Design review of a minibinder against 6-carboxy-5,6,7,8-tetrahydropterin synthase

Target, 6-carboxy-5,6,7,8-tetrahydropterin synthase from unclassified Alphaproteobacteria: MFEISATASFEASHYIEADKGAPHYKRVHGHSFVVTAAVASQHPDADGWVMDLGALEGLLKRTLAELDHSVLNEIPGLEKPTFEHILLWIEAKMKAEGVKPSRLEIERPTLKQRAIYTPR

Starting binder: QNSSDDYYVEEPFFNPKKNKNGKITEVIVDARVYLKKLKELFSYKLIFKDIDLSLKELTKLIFDVLGSEEFLTRSGGYIILEGYSIEIR

Predicted structure:
Amino acid sequence: MFEISATASFEASHYIEADKGAPHYKRVHGHSFVVTAAVASQHPDADGWVMDLGALEGLLKRTLAELDHSVLNEIPGLEKPTFEHILLWIEAKMKAEGVKPSRLEIERPTLKQRAIYTPR
Amino acid sequence: QNSSDDYYVEEPFFNPKKNKNGKITEVIVDARVYLKKLKELFSYKLIFKDIDLSLKELTKLIFDVLGSEEFLTRSGGYIILEGYSIEIR
Repeated sequence: MFEISATASFEASHYIEADKGAPHYKRVHGHSFVVTAAVASQHPDADGWVMDLGALEGLLKRTLAELDHSVLNEIPGLEKPTFEHILLWIEAKMKAEGVKPSRLEIERPTLKQRAIYTPR
Repeated sequence: QNSSDDYYVEEPFFNPKKNKNGKITEVIVDARVYLKKLKELFSYKLIFKDIDLSLKELTKLIFDVLGSEEFLTRSGGYIILEGYSIEIR
């Protein structure tokens, strides 16, 4: 089993439902996020690779560009923008481009908190 | 221009004031910026006044400020970006 990966980042904000009596804008948080996407294959193709690494990186960067500088809660499907929901959203976008990730990771790097998603 | 390789951002928004149309007219943002070259976290207050922005527009402006050369190379407590005067403490 061979695995290749690409890593890219984005910055976005999200809001948390306000405590009773508090306006929701009091709870808007912004973060940098680092995302890794991996693709795996049992055998290299005719060119000797799992897939073009530049294509994987380009797809990841285009996908994260939809999240970058945004309010995640306002993106359809990310109304509750947990790490898990963000990773599922990214998977869906990559699959729509014909790429099935074998592993996705998201991290808030200064807090060193991360989630790992292994589809299937 | 800043890149994601030079810093990471973590910050909540505080106490936005809104007009009758629900637009944000002023807000103070605590920005925690990790500068990778210094391996250190710095705190700033970004003070936005005399604005008329949705949350989406404000979010974009905040990250435009934090990623800007104007922010990084500032010599005073104010910068001008995208037509806005932003106080930085």

All structures and outcomes described here were computed, and none was measured experimentally.

1. Relative to the starting design, the first lead, Y8F/E10D/F13I made the predicted interaction neither stronger nor weaker. On the binder's first strand, Phe8 kept the tyrosine's contacts with target Ser32, Val34 and Pro109 but lost Thr110. The shorter Asp10 still hydrogen-bonded to target Thr110, though it no longer reached Leu111. Ile13 lay against target His29 and lacked the backbone hydrogen bond that Phe13 had made with target Val28. The lead was unchanged.

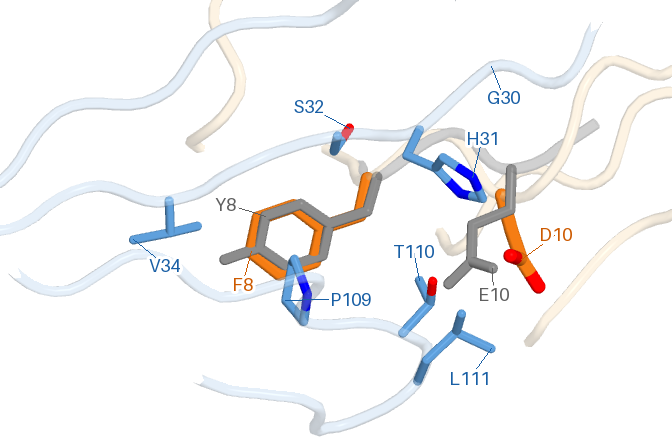
Y8F and E10D near target Ser32, Val34, Pro109, Thr110 and Leu111, with old side chains in gray, new ones in orange and target residues in blue. These views use one predicted model apiece and draw its polar contacts as dashes; the text counts only contacts that most of the models share.

2. With K18V/I80K in place, predicted binding was stronger than for the current lead. Binder Val18, in a loop, rested against target Tyr25 as the lysine had, and binder Ile24 joined it there. Position 80, on the fourth strand, had no lasting target contact before or after. A more hydrophobic surface may have suited the tyrosine ring, but the contacts explained little. Both swaps were carried forward.

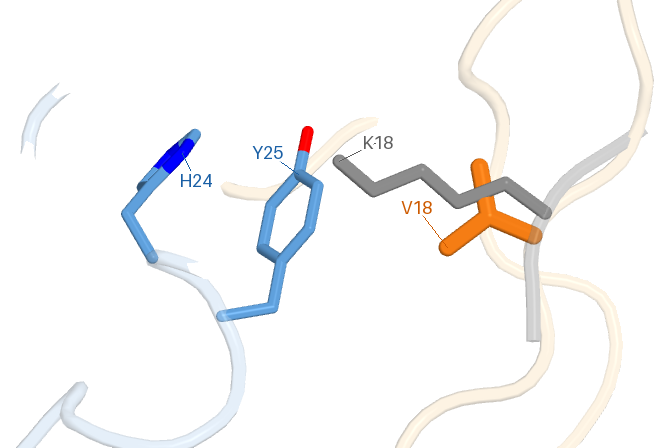
K18V beside target His24 and Tyr25.

3. The E10D/E11Q/P12I variant showed far better predicted binding. Binder Pro12 had only leaned on target Gly30, whereas Ile12 also formed a backbone hydrogen bond with it. Proline lacks an amide hydrogen, so replacing it plausibly improved the pairing between binder and target strands. Binder Asp10 hydrogen-bonded to target Thr110 and, through backbone, to His31, while binder Gln11 settled against that histidine. All three swaps entered the lead together.

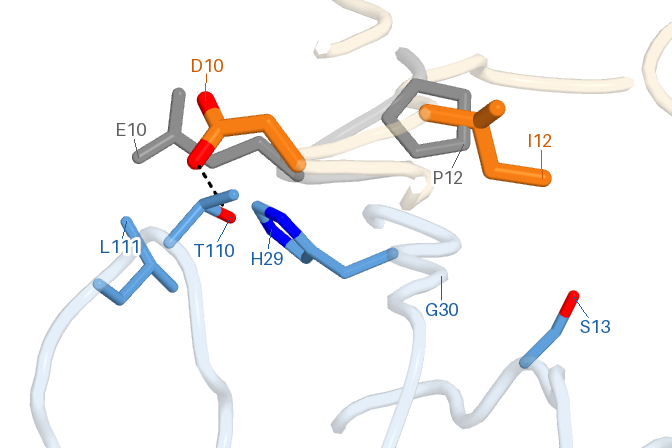
E10D and P12I with target His29, Gly30, Thr110 and Leu111.

4. Relative to the current lead, I12Q/V18L made the modelled interaction weaker. Binder Gln12 hydrogen-bonded to target His29 but gave up the backbone bond to Gly30, which passed to binder Gln11. Leu18 met target Tyr25 much as valine had. Binder Tyr8 and Val9 also lost contact with target Thr110 and His31, respectively, suggesting a less favorable strand alignment. Neither swap was kept.

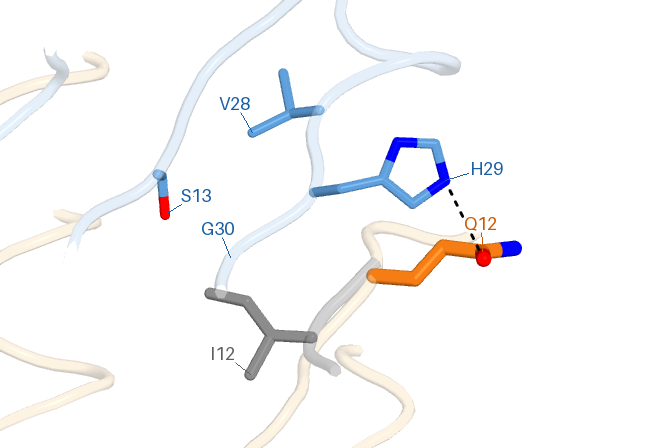
I12Q beside target Val28, His29 and Gly30.

5. With Q11E/I12A in place, predicted binding was about the same as for the current lead. Binder Glu11 gained hydrogen bonds to target His29 and His31 and a salt bridge to Arg108. Binder Ala12 kept the backbone bond to target Gly30 but lost the isoleucine's close packing there. Gains and losses may have cancelled, and the lead stood.

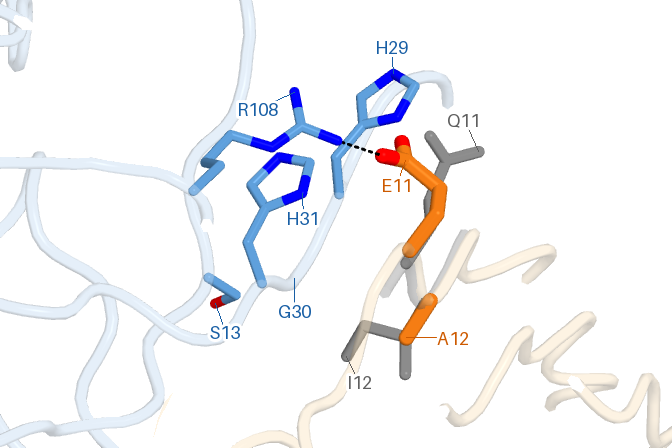
Q11E and I12A with target His29, Gly30, His31 and Arg108.

6. The D10T/P16W/F63Q variant showed far poorer predicted binding. It could not be placed reliably on the target, so its contacts were unknown. The step altered three regions at once: binder Asp10 had bonded to target His31 and Thr110, loop residue Pro16 had sat against target Tyr25 and Val28, and helix residue Phe63 had covered target Glu11, Ala12 and His69. No single swap could be blamed, and all were dropped.

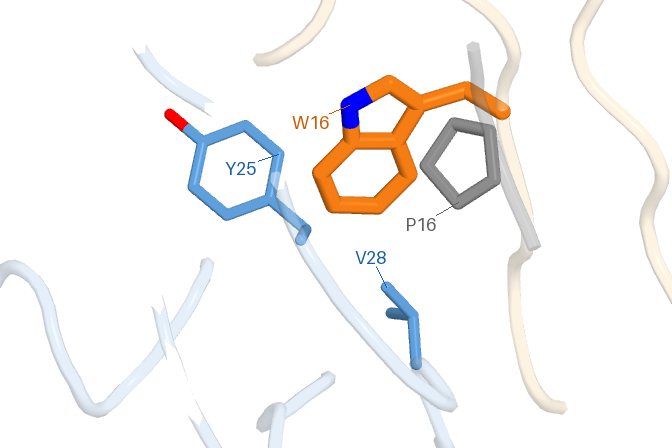
P16W near target Tyr25 and Val28, with the variant overlaid on the earlier design's pose.

7. Relative to the current lead, Y8I/F13P/N15Q made the predicted interaction much weaker. Binder Ile8 reached only target Pro109, leaving most of the patch that tyrosine or phenylalanine had covered. Binder Pro13 lost the phenylalanine's packing against target Arg27 and His29, and Gln15 lost the asparagine's hydrogen bond to the target Arg27 backbone. Removing the ring at 8 and putting proline into the strand were both plausible causes. The variant was discarded.

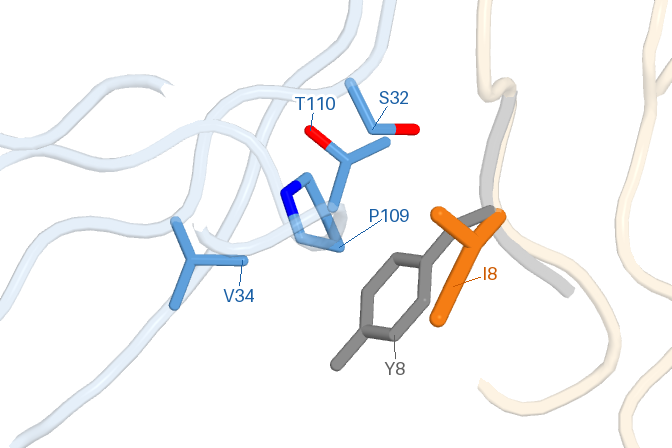
Y8I facing target Ser32, Val34, Pro109 and Thr110.

8. With D10E/F14E/V65L in place, predicted binding was weaker than for the current lead. Binder Glu10 hydrogen-bonded to target His31 and Thr110 and reached Leu111. Binder Phe14 had both rested on target Val28 and paired with its backbone, but Glu14 made no lasting contact. Helix position 65 stayed off the interface. The loss at Val28 was the most visible cost, though it was not isolated. The lead stayed as it was.

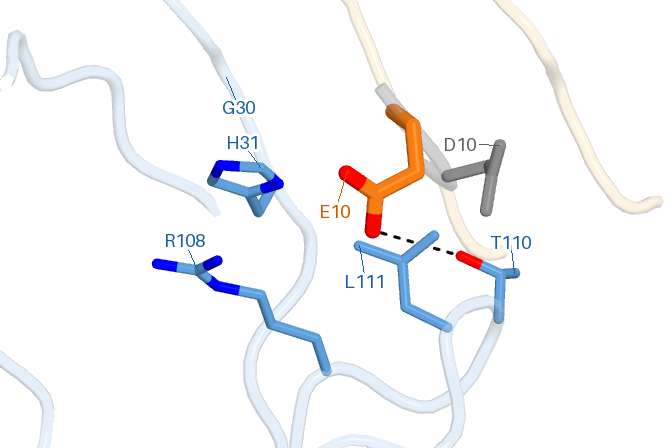
D10E among target His31, Arg108, Thr110 and Leu111.

9. The Q11K/N15Q/F63W variant showed poorer predicted binding. Binder Trp63 kept the phenylalanine's contacts, spread onto target Gly30 and His31, and hydrogen-bonded to Ser13. Binder Lys11 lay along target His29 and His31, while Gln15 touched target Arg27 without bonding to its backbone. Binder Val9 lost its packing against target Glu11 and His31, so the larger ring may have crowded the neighboring strand. None of the swaps was kept.

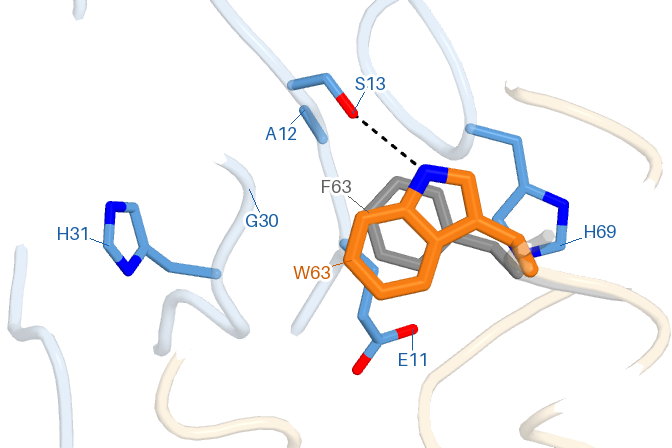
F63W with target Glu11, Ala12, Ser13, Gly30, His31 and His69.

10. Relative to the current lead, Q11K/K56E made the computed interaction neither stronger nor weaker. Binder Lys11 rested on target His31 as glutamine had, which suggested that lysine alone did not explain the previous step. In the binder helix, Glu56 lay closer to target Val71 and Glu74 than the lysine had, but charge repulsion from Glu74 may have offset that. The lead was retained.

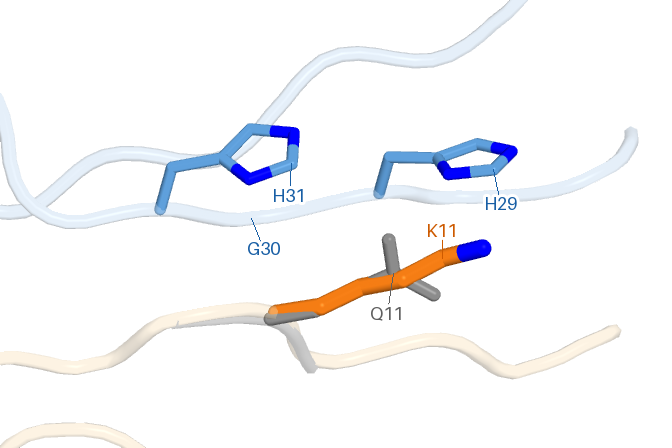
Q11K beside target His29, Gly30 and His31.

11. With F14D/P16F in place, predicted binding was about the same as for the current lead. Binder Asp14 lost both the packing and the backbone bond at target Val28, as glutamate had. Binder Phe16 kept the proline's contacts with target Tyr25 and Val28 and added Lys26, so its ring may have compensated for the one removed. The swaps were not adopted.

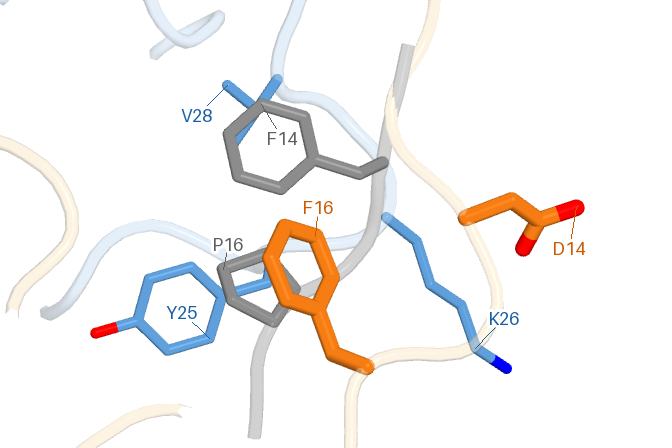
P16F and F14D near target Tyr25, Lys26 and Val28.

12. The D10E/Q11E variant showed better predicted binding. Binder Glu10 kept the aspartate's bonds to target His31 and Thr110, and its extra methylene brought it against Leu111. Binder Glu11 stayed on target His31 and added a hydrogen bond to His29. This variant became the lead. Because it restored both starting glutamates, it differed from the step 2 design only by P12I, pointing to that swap as the lasting gain from step 3.

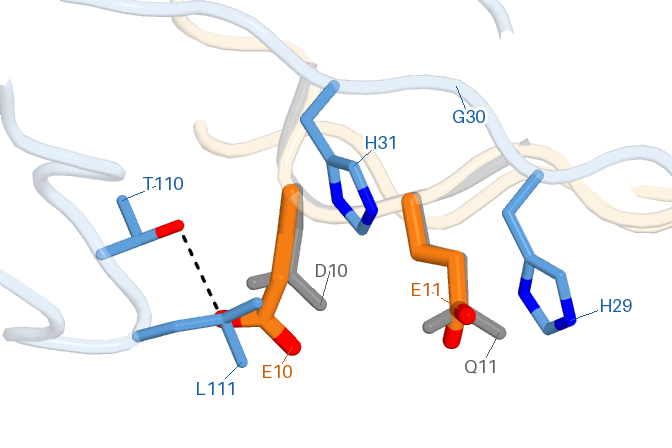
D10E and Q11E with target His29, His31, Thr110 and Leu111.

13. Relative to the current lead, S4N/T59D made the predicted interaction neither stronger nor weaker. Binder Asn4, near the N-terminus, only grazed target Ser9, like the serine before it. In the binder helix, Asp59 preserved the threonine's hydrogen bond to target Ser13 and its contact with Val71, while losing Ser70. Either small polar residue appeared to serve, and the lead did not change.

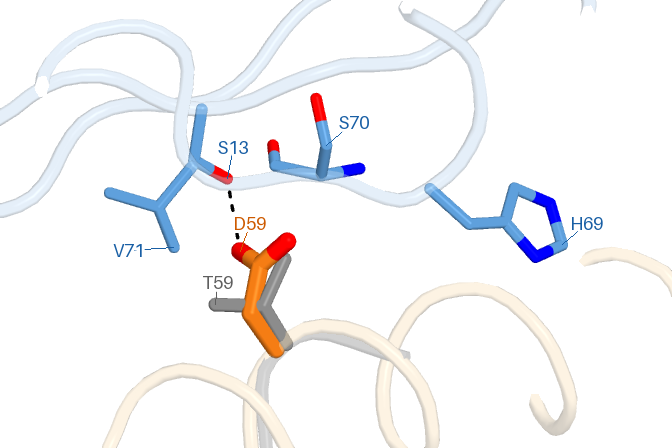
T59D near target Ser13, Ser70 and Val71.

14. With S3T/V9A/K56D in place, modelled binding was about the same as for the current lead. Binder Ala9 lost the valine's packing against target Glu11 and His31 but kept the backbone bonds with Ser32, suggesting that the main chain mattered most here. Binder Thr3 lost the serine's hydrogen bond to target Glu11, and position 56 remained marginal. Nothing was carried forward.

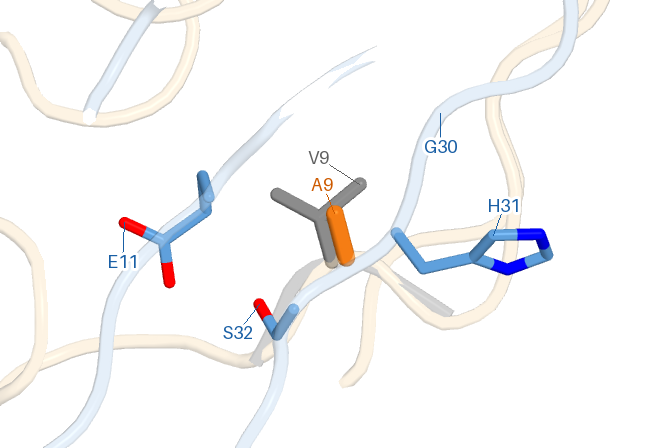
V9A beside target Glu11, His31 and Ser32.

15. The E10Q/F14W variant showed poorer predicted binding. Binder Gln10 still lay against target Thr110 and Leu111 but lost the hydrogen bond to Thr110, which both acidic residues had made. Binder Trp14 kept the phenylalanine's interactions with target Val28, yet binder Leu55 lost contact with that valine. Either the missing carboxylate or the added bulk could have been responsible. Both swaps were dropped.

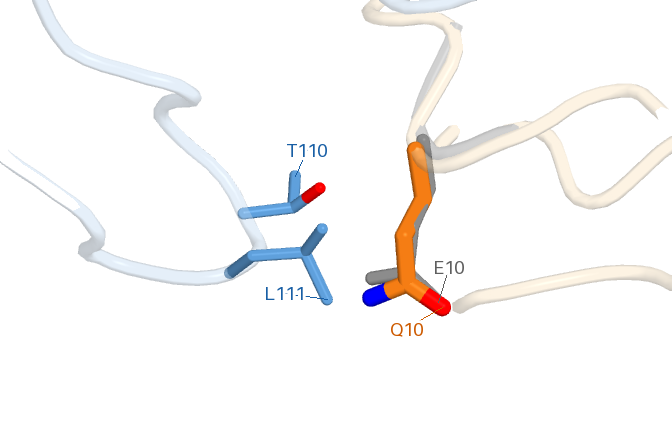
E10Q beside target Thr110 and Leu111.

16. Relative to the current lead, E11G/F14Y/K56Q made the predicted interaction much weaker. Binder Gly11 lost the side-chain contacts with target His29 and His31, and Tyr14 had no lasting target contact. The backbone bonds to target Gly30 and Val28 moved from binder positions 12 and 14 to 11 and 13, suggesting that the strand had slipped, perhaps aided by glycine's flexibility. New hydrogen bonds from binder Gln56 to the backbone of target His69 and Val71 did not make up the loss, and the variant was set aside.

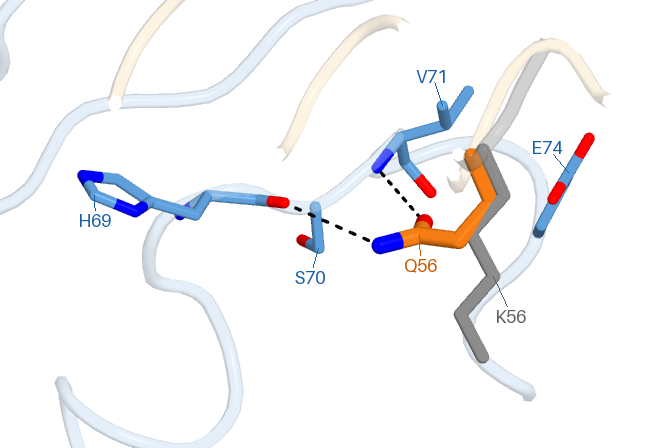
K56Q near target His69, Ser70, Val71 and Glu74.

17. With N15L/K60R in place, predicted binding was about the same as for the current lead. Binder Leu15 lay against target Arg27, which Asn15 had only skimmed in this lead, but binder Phe13 lost its own contact there. Binder Arg60, like the lysine, hardly reached target His69. One contact seemed to replace another, and the lead stood.

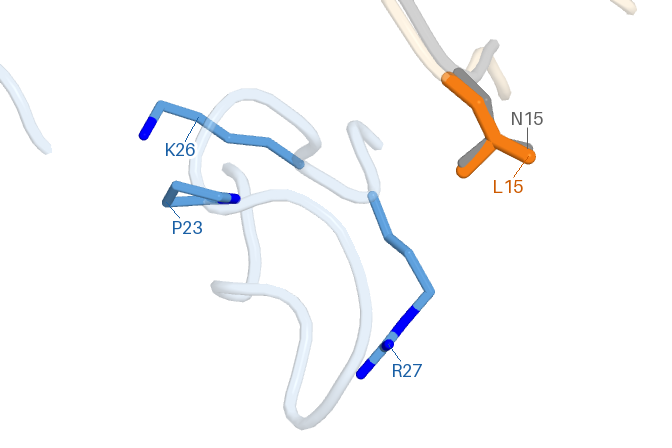
N15L near target Pro23, Lys26 and Arg27.

The best design was the step 12 lead, which differed from the start by P12I/K18V/I80K and was predicted to bind far better, with a confidently modelled interface.

Final binder: QNSSDDYYVEEIFFNPKVNKNGKITEVIVDARVYLKKLKELFSYKLIFKDIDLSLKELTKLIFDVLGSEEFLTRSGGYIKLEGYSIEIR

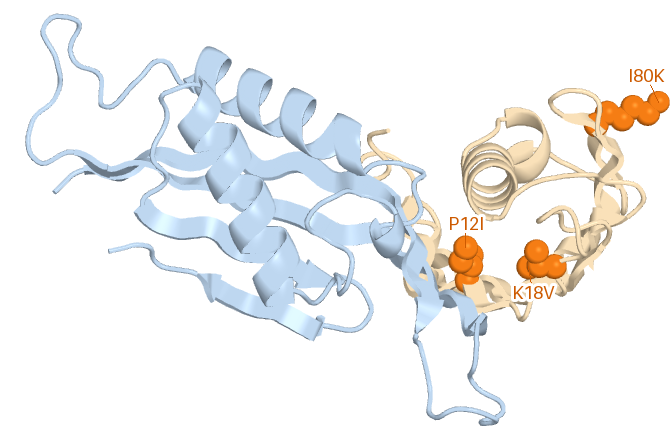
The final complex, with the target in pale blue, the binder in pale orange and side chains that differ from the start as orange spheres.

For this target, the predictions favored a binder strand paired with target Val28 to Ser32, with backbone bonds from binder positions 9, 12 and 14 to target Ser32, Gly30 and Val28. Isoleucine at 12 was preferred to proline, and alanine was tolerated there alongside Glu11. Along the same strand, the models favored an aromatic ring at 8 over target Val34 and Pro109, an acid at 10 for target Thr110, and glutamate at 11 for target His29 and His31. A hydrophobic residue suited 13, and phenylalanine suited 14, although an acid there was tolerated together with Phe16.

In the binder helix, the favored arrangement kept Leu55 against target Tyr15, Val28 and Val71, a small hydrogen-bonding residue at 59 for target Ser13, and Phe63 and Asp64 at target His69. Positions 55 and 64 were never varied. Binder positions 3, 4 and 60, and the side chain at 9, appeared permissive.

The predictions argued against proline or glycine within the paired strand, glutamine at 12, loss of the ring at 8 or the acid at 10, and tryptophan or glutamine at 63, though each appeared only in combination with other swaps. Added side-chain contacts often brought no predicted gain, and the stronger models kept the strand pairing in register.